A nanobody against ferrous iron transport protein A

Our target is ferrous iron transport protein A from a Flavobacteriaceae bacterium.

The target sequence: MKKLSQLKVGERATIASFEEDAVPVKLLELGCLPGNQIVLHSIAPLKDPICVELEGSQIAIRRETAVRIFVETV

The starting nanobody, numbered sequentially along its chain: QVQLVESGGGSVQAGGSLRLSCVASGDTSGIKALGWFRQAPGKEREGVAALITGSGSTYYADSVKGRFTVSLDNAKNTVYLQMNSLKPEDTALYYCAALAPVIVGSGTRRLGLYWGQGTQVTVSA

This is the structural model for those sequences.
Amino acid sequence: MKKLSQLKVGERATIASFEEDAVPVKLLELGCLPGNQIVLHSIAPLKDPICVELEGSQIAIRRETAVRIFVETV
Amino acid sequence: QVQLVESGGGSVQAGGSLRLSCVASGDTSGIKALGWFRQAPGKEREGVAALITGSGSTYYADSVKGRFTVSLDNAKNTVYLQMNSLKPEDTALYYCAALAPVIVGSGTRRLGLYWGQGTQVTVSA
């Protein structure tokens, strides 16, 4: 079990859980939900935000959110 | 802890419709989202649809958009999946899932999934 912030570029994982209140409703609506797959696509030059692929879309996630999301890698 | 019981699965011909139901019981006050996953034989389980309980907003996988509708009856603690224009590739075991608190011993709360047992949907050509 890793934090989303600990993935390397190109790494695929499944969202397992996250801290209560960590994930804003806008991200939930985009499919940032446990059970869904997520791929780290890129990291911004200042290492915040990270860009992930989620349900076919590329989404920016703030590092302060990413450290509160837990994932399982294959 | 949350218990989930699915019903409504069955067999239907392509182009047909089915409506799945899932009744939530136990500590349901903390549920933040209710949704559906599916797993076909030899494939990974995939998310299908979800409803965020506070906002009423919904999420759909691209493969089902426009064909499936998730809805919630708060009075009955029941989430539904209306499946229209069914295709053989929709054949799978469909699972209800609830996003709700899991307690770790320090009092820190995480949201995680509770799962139902699954209900089979079979779509014949």

The structures and the changes in binding all come from calculation, with nothing measured at the bench.

We begin with p.Val102Ile, in the nanobody's CDR3 loop, where the valine makes no lasting contact with the target. The replacement is predicted to improve binding. Isoleucine keeps valine's branched, hydrophobic character and adds one carbon, and it now grazes target Ser17. The extra reach may help, though so faint a contact is a thin explanation. We carry Ile102 forward in what I'll call the working design, the best so far and the basis for each new comparison.

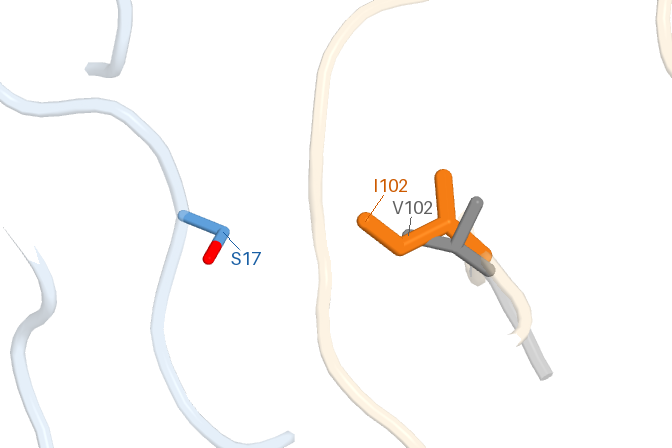
The p.Val102Ile replacement near target Ser17, with the old side chain in gray, the new one in orange and the target in blue. Each close-up shows one of several predicted models, with close polar atoms joined by dashes; a bond that most other predictions lack is treated as absent in the text.

Further along CDR3 comes p.Arg110Tyr. The arginine lies against Phe18 and Phe70, both on strands of the target. This variant ranks lower, and Arg110 stays. Tyrosine still meets both phenylalanines and adds target Glu19, so the contacts alone don't account for the setback. Perhaps a flexible, positively charged side chain suits aromatic rings with acidic neighbors better than a stiff, neutral one does.

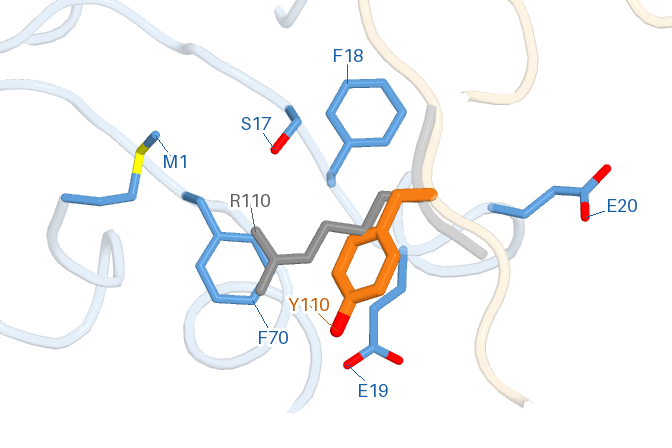
Position 110 in p.Arg110Tyr, with target residues including Phe18, Glu19 and Phe70.

Now take p.Leu113Trp, also in CDR3. Here the leucine rests on Pro34, in a loop of the target. The calculation strongly disfavors the variant, and we keep leucine. The model cannot place this nanobody with confidence, so there are no new contacts we can trust. A reasonable guess is that tryptophan's double ring is too large for the space beside the proline.

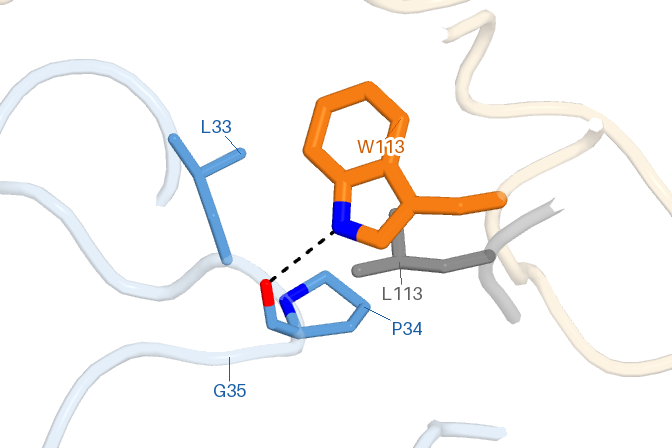
The p.Leu113Trp replacement beside target Leu33, Pro34 and Gly35.

We move to CDR2 for p.Ser57Gly. The serine sits against Glu29, on a target helix, and forms a hydrogen bond with it. The variant is favored by the calculation, so Gly57 joins Ile102 in the working design. Glycine only brushes Glu29, but notice what happens nearby: the nanobody's Ser55 now makes a hydrogen bond to that glutamate. Removing the side chain may let the loop settle differently, with a neighbor taking over the polar contact.

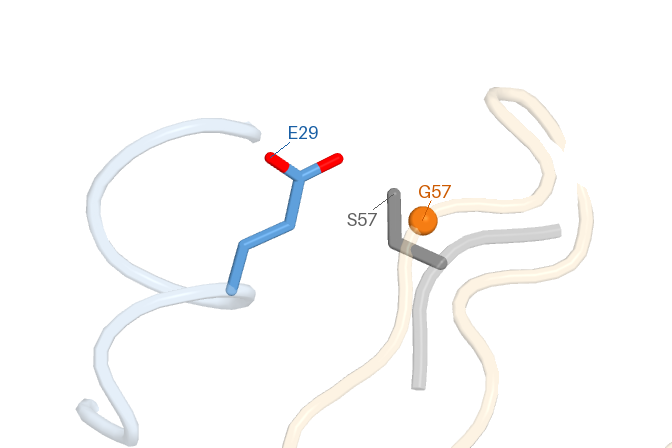
Position 57 in p.Ser57Gly, next to target Glu29.

Back in CDR3, p.Gly112Met replaces a glycine that has only glancing contact with target Ala16 and Ser17. It is predicted to impair binding and is set aside. Methionine skims the same residues and gains no firmer hold. The contacts give no clear cause, but a long side chain may be awkward to accommodate here while offering nothing in return.

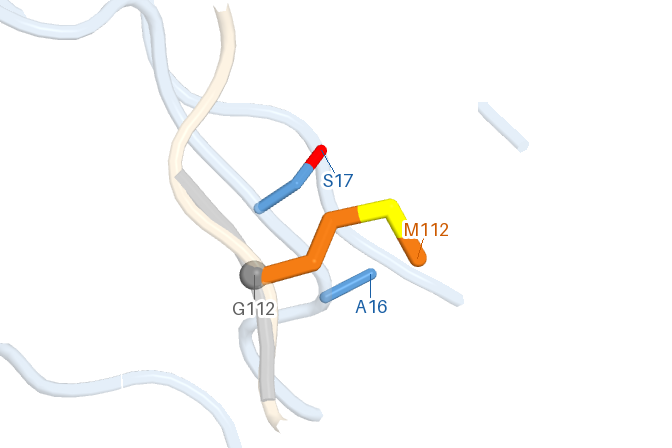
The p.Gly112Met replacement alongside target Ala16 and Ser17.

Consider p.Ile52Pro, in CDR2, where isoleucine presses against Leu28 and Glu29 of the target helix. This one ranks far lower, and Ile52 remains. No reliable bound arrangement emerges, so the reason has to come from general chemistry. Proline restricts the backbone, lacks an amide hydrogen and reaches less far than isoleucine. It could both distort CDR2 and give up the hydrophobic contact with Leu28.

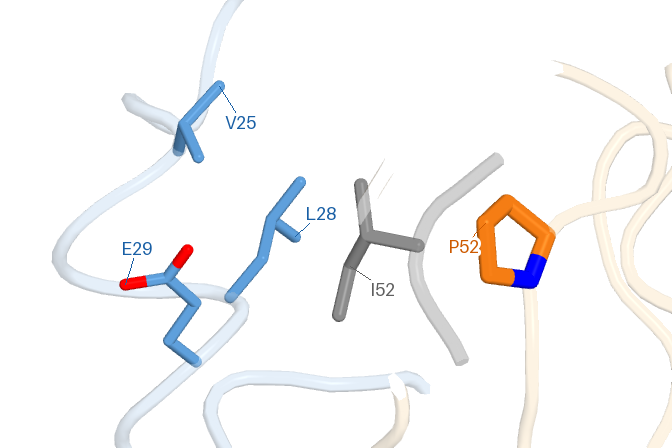
Position 52 in p.Ile52Pro, with target Val25, Leu28 and Glu29.

With p.Leu113Phe we return to the CDR3 leucine that lies on target Pro34. Predicted binding is greatly impaired, and the working design is unchanged. Phenylalanine touches target Leu33 as well as Pro34, and the nanobody's Tyr59 picks up contact with Glu29. So more contact need not mean a higher rank. Together with the tryptophan result, this suggests that a bulky aromatic ring fits poorly here, perhaps by nudging the rest of the interface out of place.

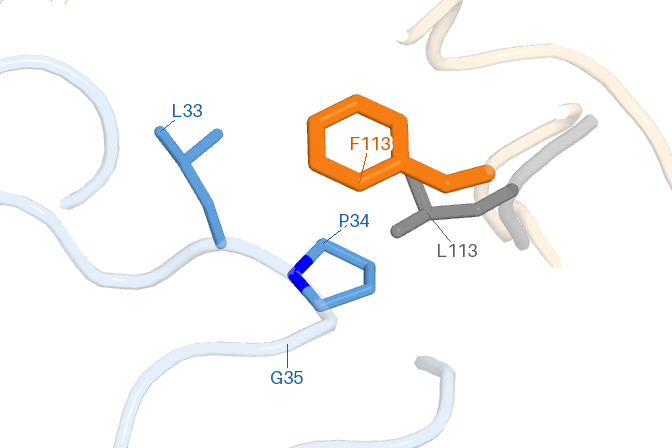
The p.Leu113Phe replacement with target Leu33, Pro34 and Gly35.

At the same position, p.Leu113Asn exchanges the leucine on target Pro34 for a polar residue. The calculation favors it, and Asn113 enters the working design. Asparagine still sits against Pro34 and also forms a hydrogen bond to its backbone, while the nanobody's Ile52 loses its contact with Glu29. Proline's backbone offers a carbonyl oxygen, a natural partner for asparagine's amide. The likely lesson from all three replacements is that this spot suits a compact hydrogen bond donor and has little room for large rings.

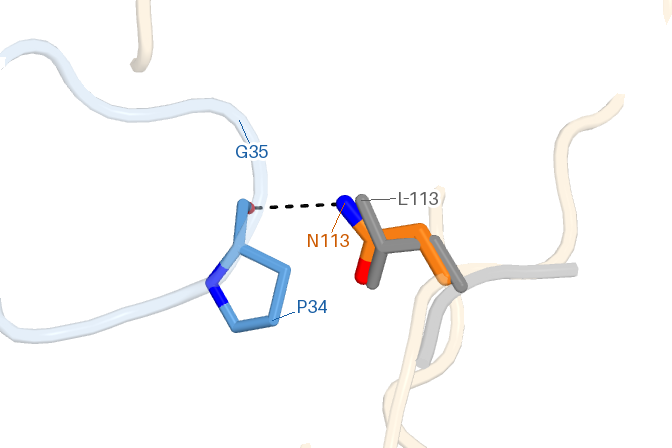
Position 113 in p.Leu113Asn, beside target Pro34 and Gly35.

Next is p.Leu111Tyr. This CDR3 leucine lies against target Phe18 and Glu20, and its backbone forms a hydrogen bond with the backbone of Phe18. The ranking is essentially unchanged, so leucine stays. Tyrosine preserves all of those interactions, although the neighboring Arg110 loses a contact it had with target Ser17. The tolerance makes sense if much of this position's contribution comes from the main chain, which both residues supply.

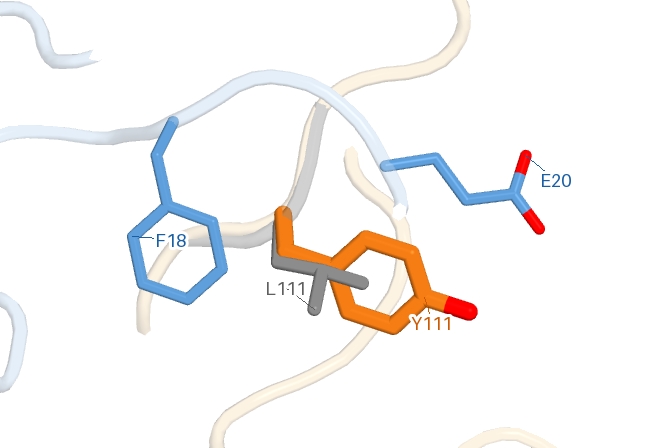
The p.Leu111Tyr replacement with target Phe18 and Glu20.

In p.Gly112Ala we revisit the CDR3 glycine, which in the current working design lightly touches target Ala16, Ser17 and Pro34. The calculation shows no real preference, and we keep glycine. Alanine makes the same light contacts. Set beside the methionine variant, this suggests there is room for a methyl group, though no reward for it, and that a longer chain carries a cost.

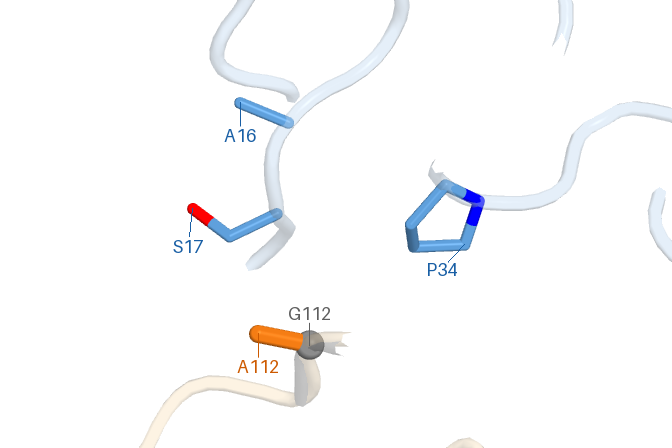
Position 112 in p.Gly112Ala, with target Ala16, Ser17 and Pro34.

Over in CDR2, p.Gly54Ala alters a glycine with no persistent target contact. It ranks about level with the working design and is not adopted. Alanine doesn't engage the target either, and the loop apparently accepts the added methyl group.

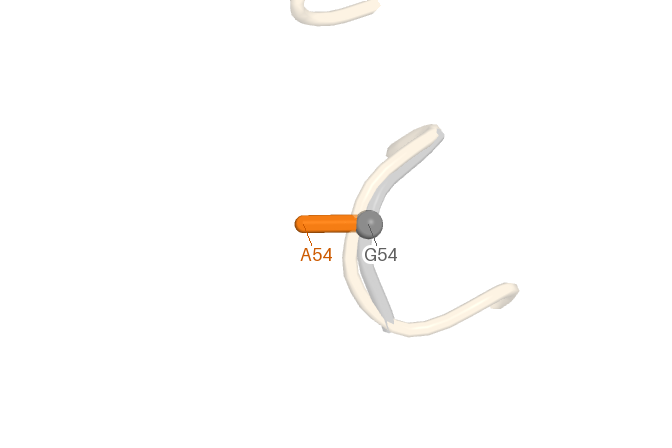
The p.Gly54Ala replacement, with no target residue near enough to be drawn.

We turn to CDR1 with p.Thr28Ile, at a threonine that stays clear of the target. Predicted binding hardly moves, and threonine is retained. The isoleucine also stays clear, so its added hydrophobic surface presumably has nothing on the target to bury itself against.

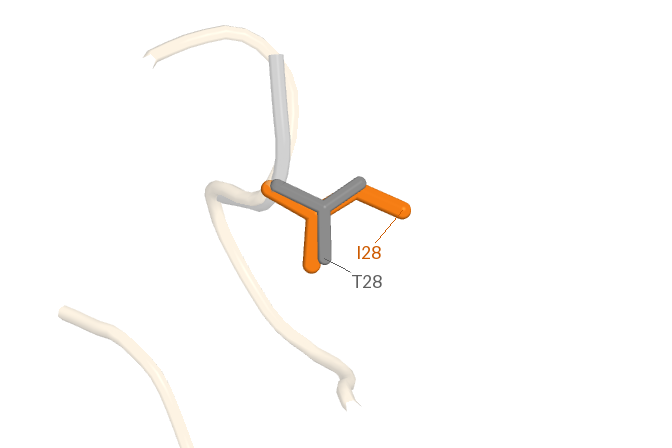
Position 28 in p.Thr28Ile, too far from the target for any of its residues to appear.

Also in CDR1, p.Gly30Arg puts a long, charged side chain where glycine has no regular contact with the target. The variant is neither favored nor disfavored, so Gly30 stays. The arginine does form a salt bridge with target Glu20. Why no gain? An exposed charge pair competes with water, and holding a flexible side chain still has a price, so the benefit may simply be canceled.

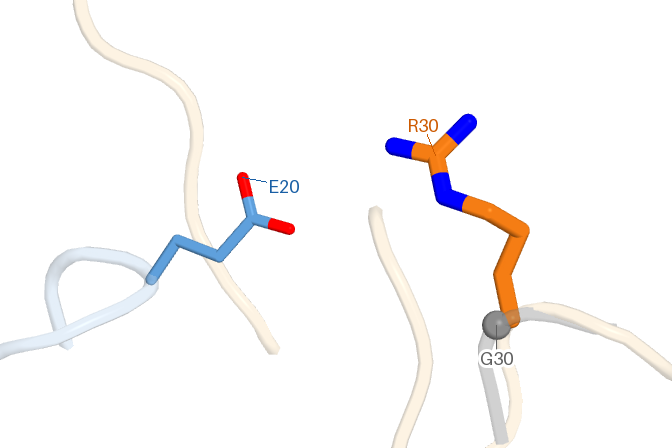
The p.Gly30Arg replacement and target Glu20.

For p.Thr53Leu we are in CDR2 again, at a threonine with no sustained target contact. The two designs rank much the same, and we leave the threonine in place. Leucine finds no partner on the target. Although it is next in sequence to Ile52, this position appears to contribute little directly.

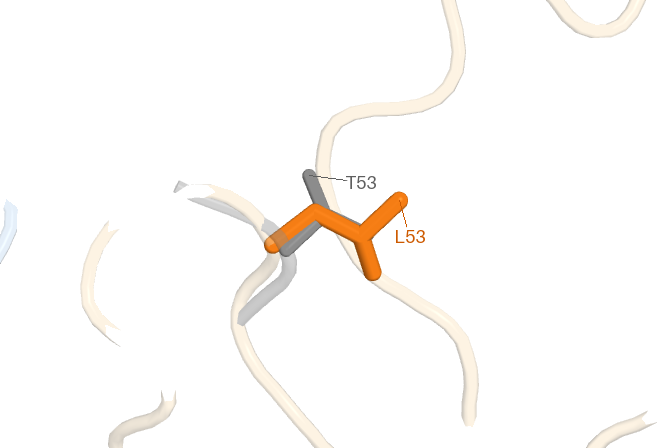
Position 53 in p.Thr53Leu, with no target residue within drawing range.

Then there is p.Gly57Lys, at the CDR2 glycine that just brushes target Glu29. This replacement is predicted to impair binding, and Gly57 is kept. Lysine lies against Glu29, but it also brings its positive charge close to target Lys26, and the nanobody's Tyr59 loses contact with target Leu30. Repulsion and a disturbed fit are both plausible causes. Since glycine also ranks above serine, the position seems best served by having no side chain.

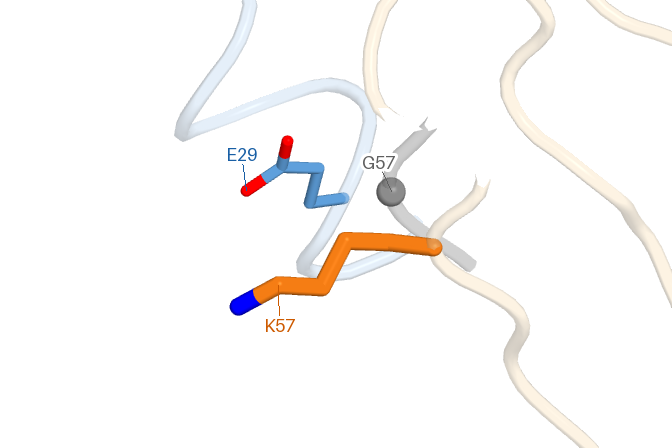
The p.Gly57Lys replacement next to target Glu29.

In CDR3, p.Leu99Ile changes a leucine that contacts both Phe18 and Pro34 of the target. The calculation rates it about equal, so Leu99 remains. Isoleucine keeps Pro34 and trades Phe18 for target Leu33, while the hydrogen bond from the nanobody's Ser55 to Glu29 disappears. This hydrophobic patch seems to accept either shape, and that hydrogen bond is apparently not indispensable.

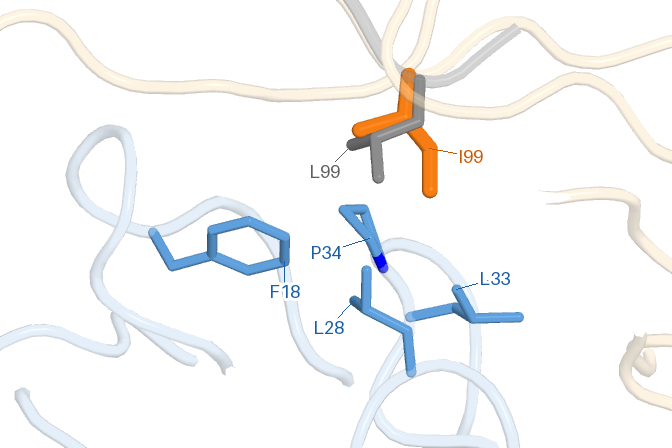
Position 99 in p.Leu99Ile, with target Phe18, Leu28, Leu33 and Pro34.

The best design overall is therefore p.Ser57Gly + p.Val102Ile + p.Leu113Asn. It ranks far higher than the starting nanobody, and its interface is predicted with confidence.

Its sequence: QVQLVESGGGSVQAGGSLRLSCVASGDTSGIKALGWFRQAPGKEREGVAALITGSGGTYYADSVKGRFTVSLDNAKNTVYLQMNSLKPEDTALYYCAALAPIIVGSGTRRLGNYWGQGTQVTVSA

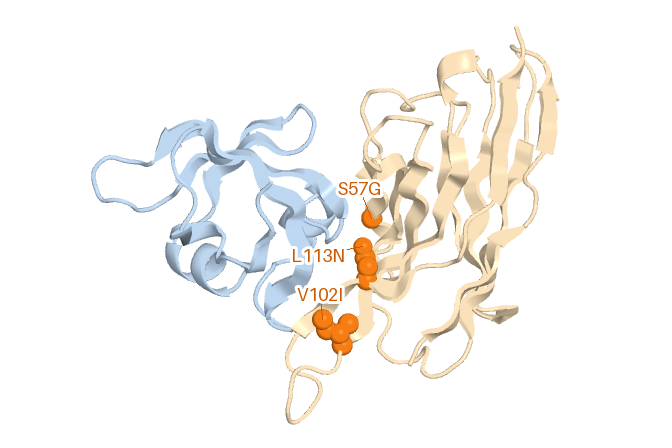
The whole final complex, with the target in pale blue, the nanobody in pale orange and the side chains that differ from the start as orange spheres.

So what does this target want from a binder, as far as the predictions go? Around target Phe18 and Glu20, the model places CDR3 backbone against target backbone, with hydrogen bonds from Leu111 and Arg109 respectively. Leucine or tyrosine serves at 111, while arginine is preferred to tyrosine at 110, against target Phe18 and Phe70. At target Pro34, the predictions favor a branched hydrophobic residue at 99 and a compact donor, asparagine, at 113. Nearby, they prefer isoleucine to valine at 102, and glycine or alanine to methionine at 112.

On the target's helical side, the favored design has hydrophobic Ile52 against Leu28, the hydroxyl of Ser55 bonded to Glu29, glycine at 57, and the ring of Tyr59 across Leu30, Gly31 and Leu33. The framework adds Phe37 on target Gly35 and Glu44 bonded to target Gln37, though no variant tests either.

Above all, the predictions argue against large aromatic rings at 113 and proline at 52, and also against lysine at 57, near target Lys26. The replacements at nanobody positions 28, 30, 53 and 54 bring no predicted gain, even when one adds a salt bridge. What the calculations favor is a side chain whose size and chemistry match its spot, which sometimes means a smaller one.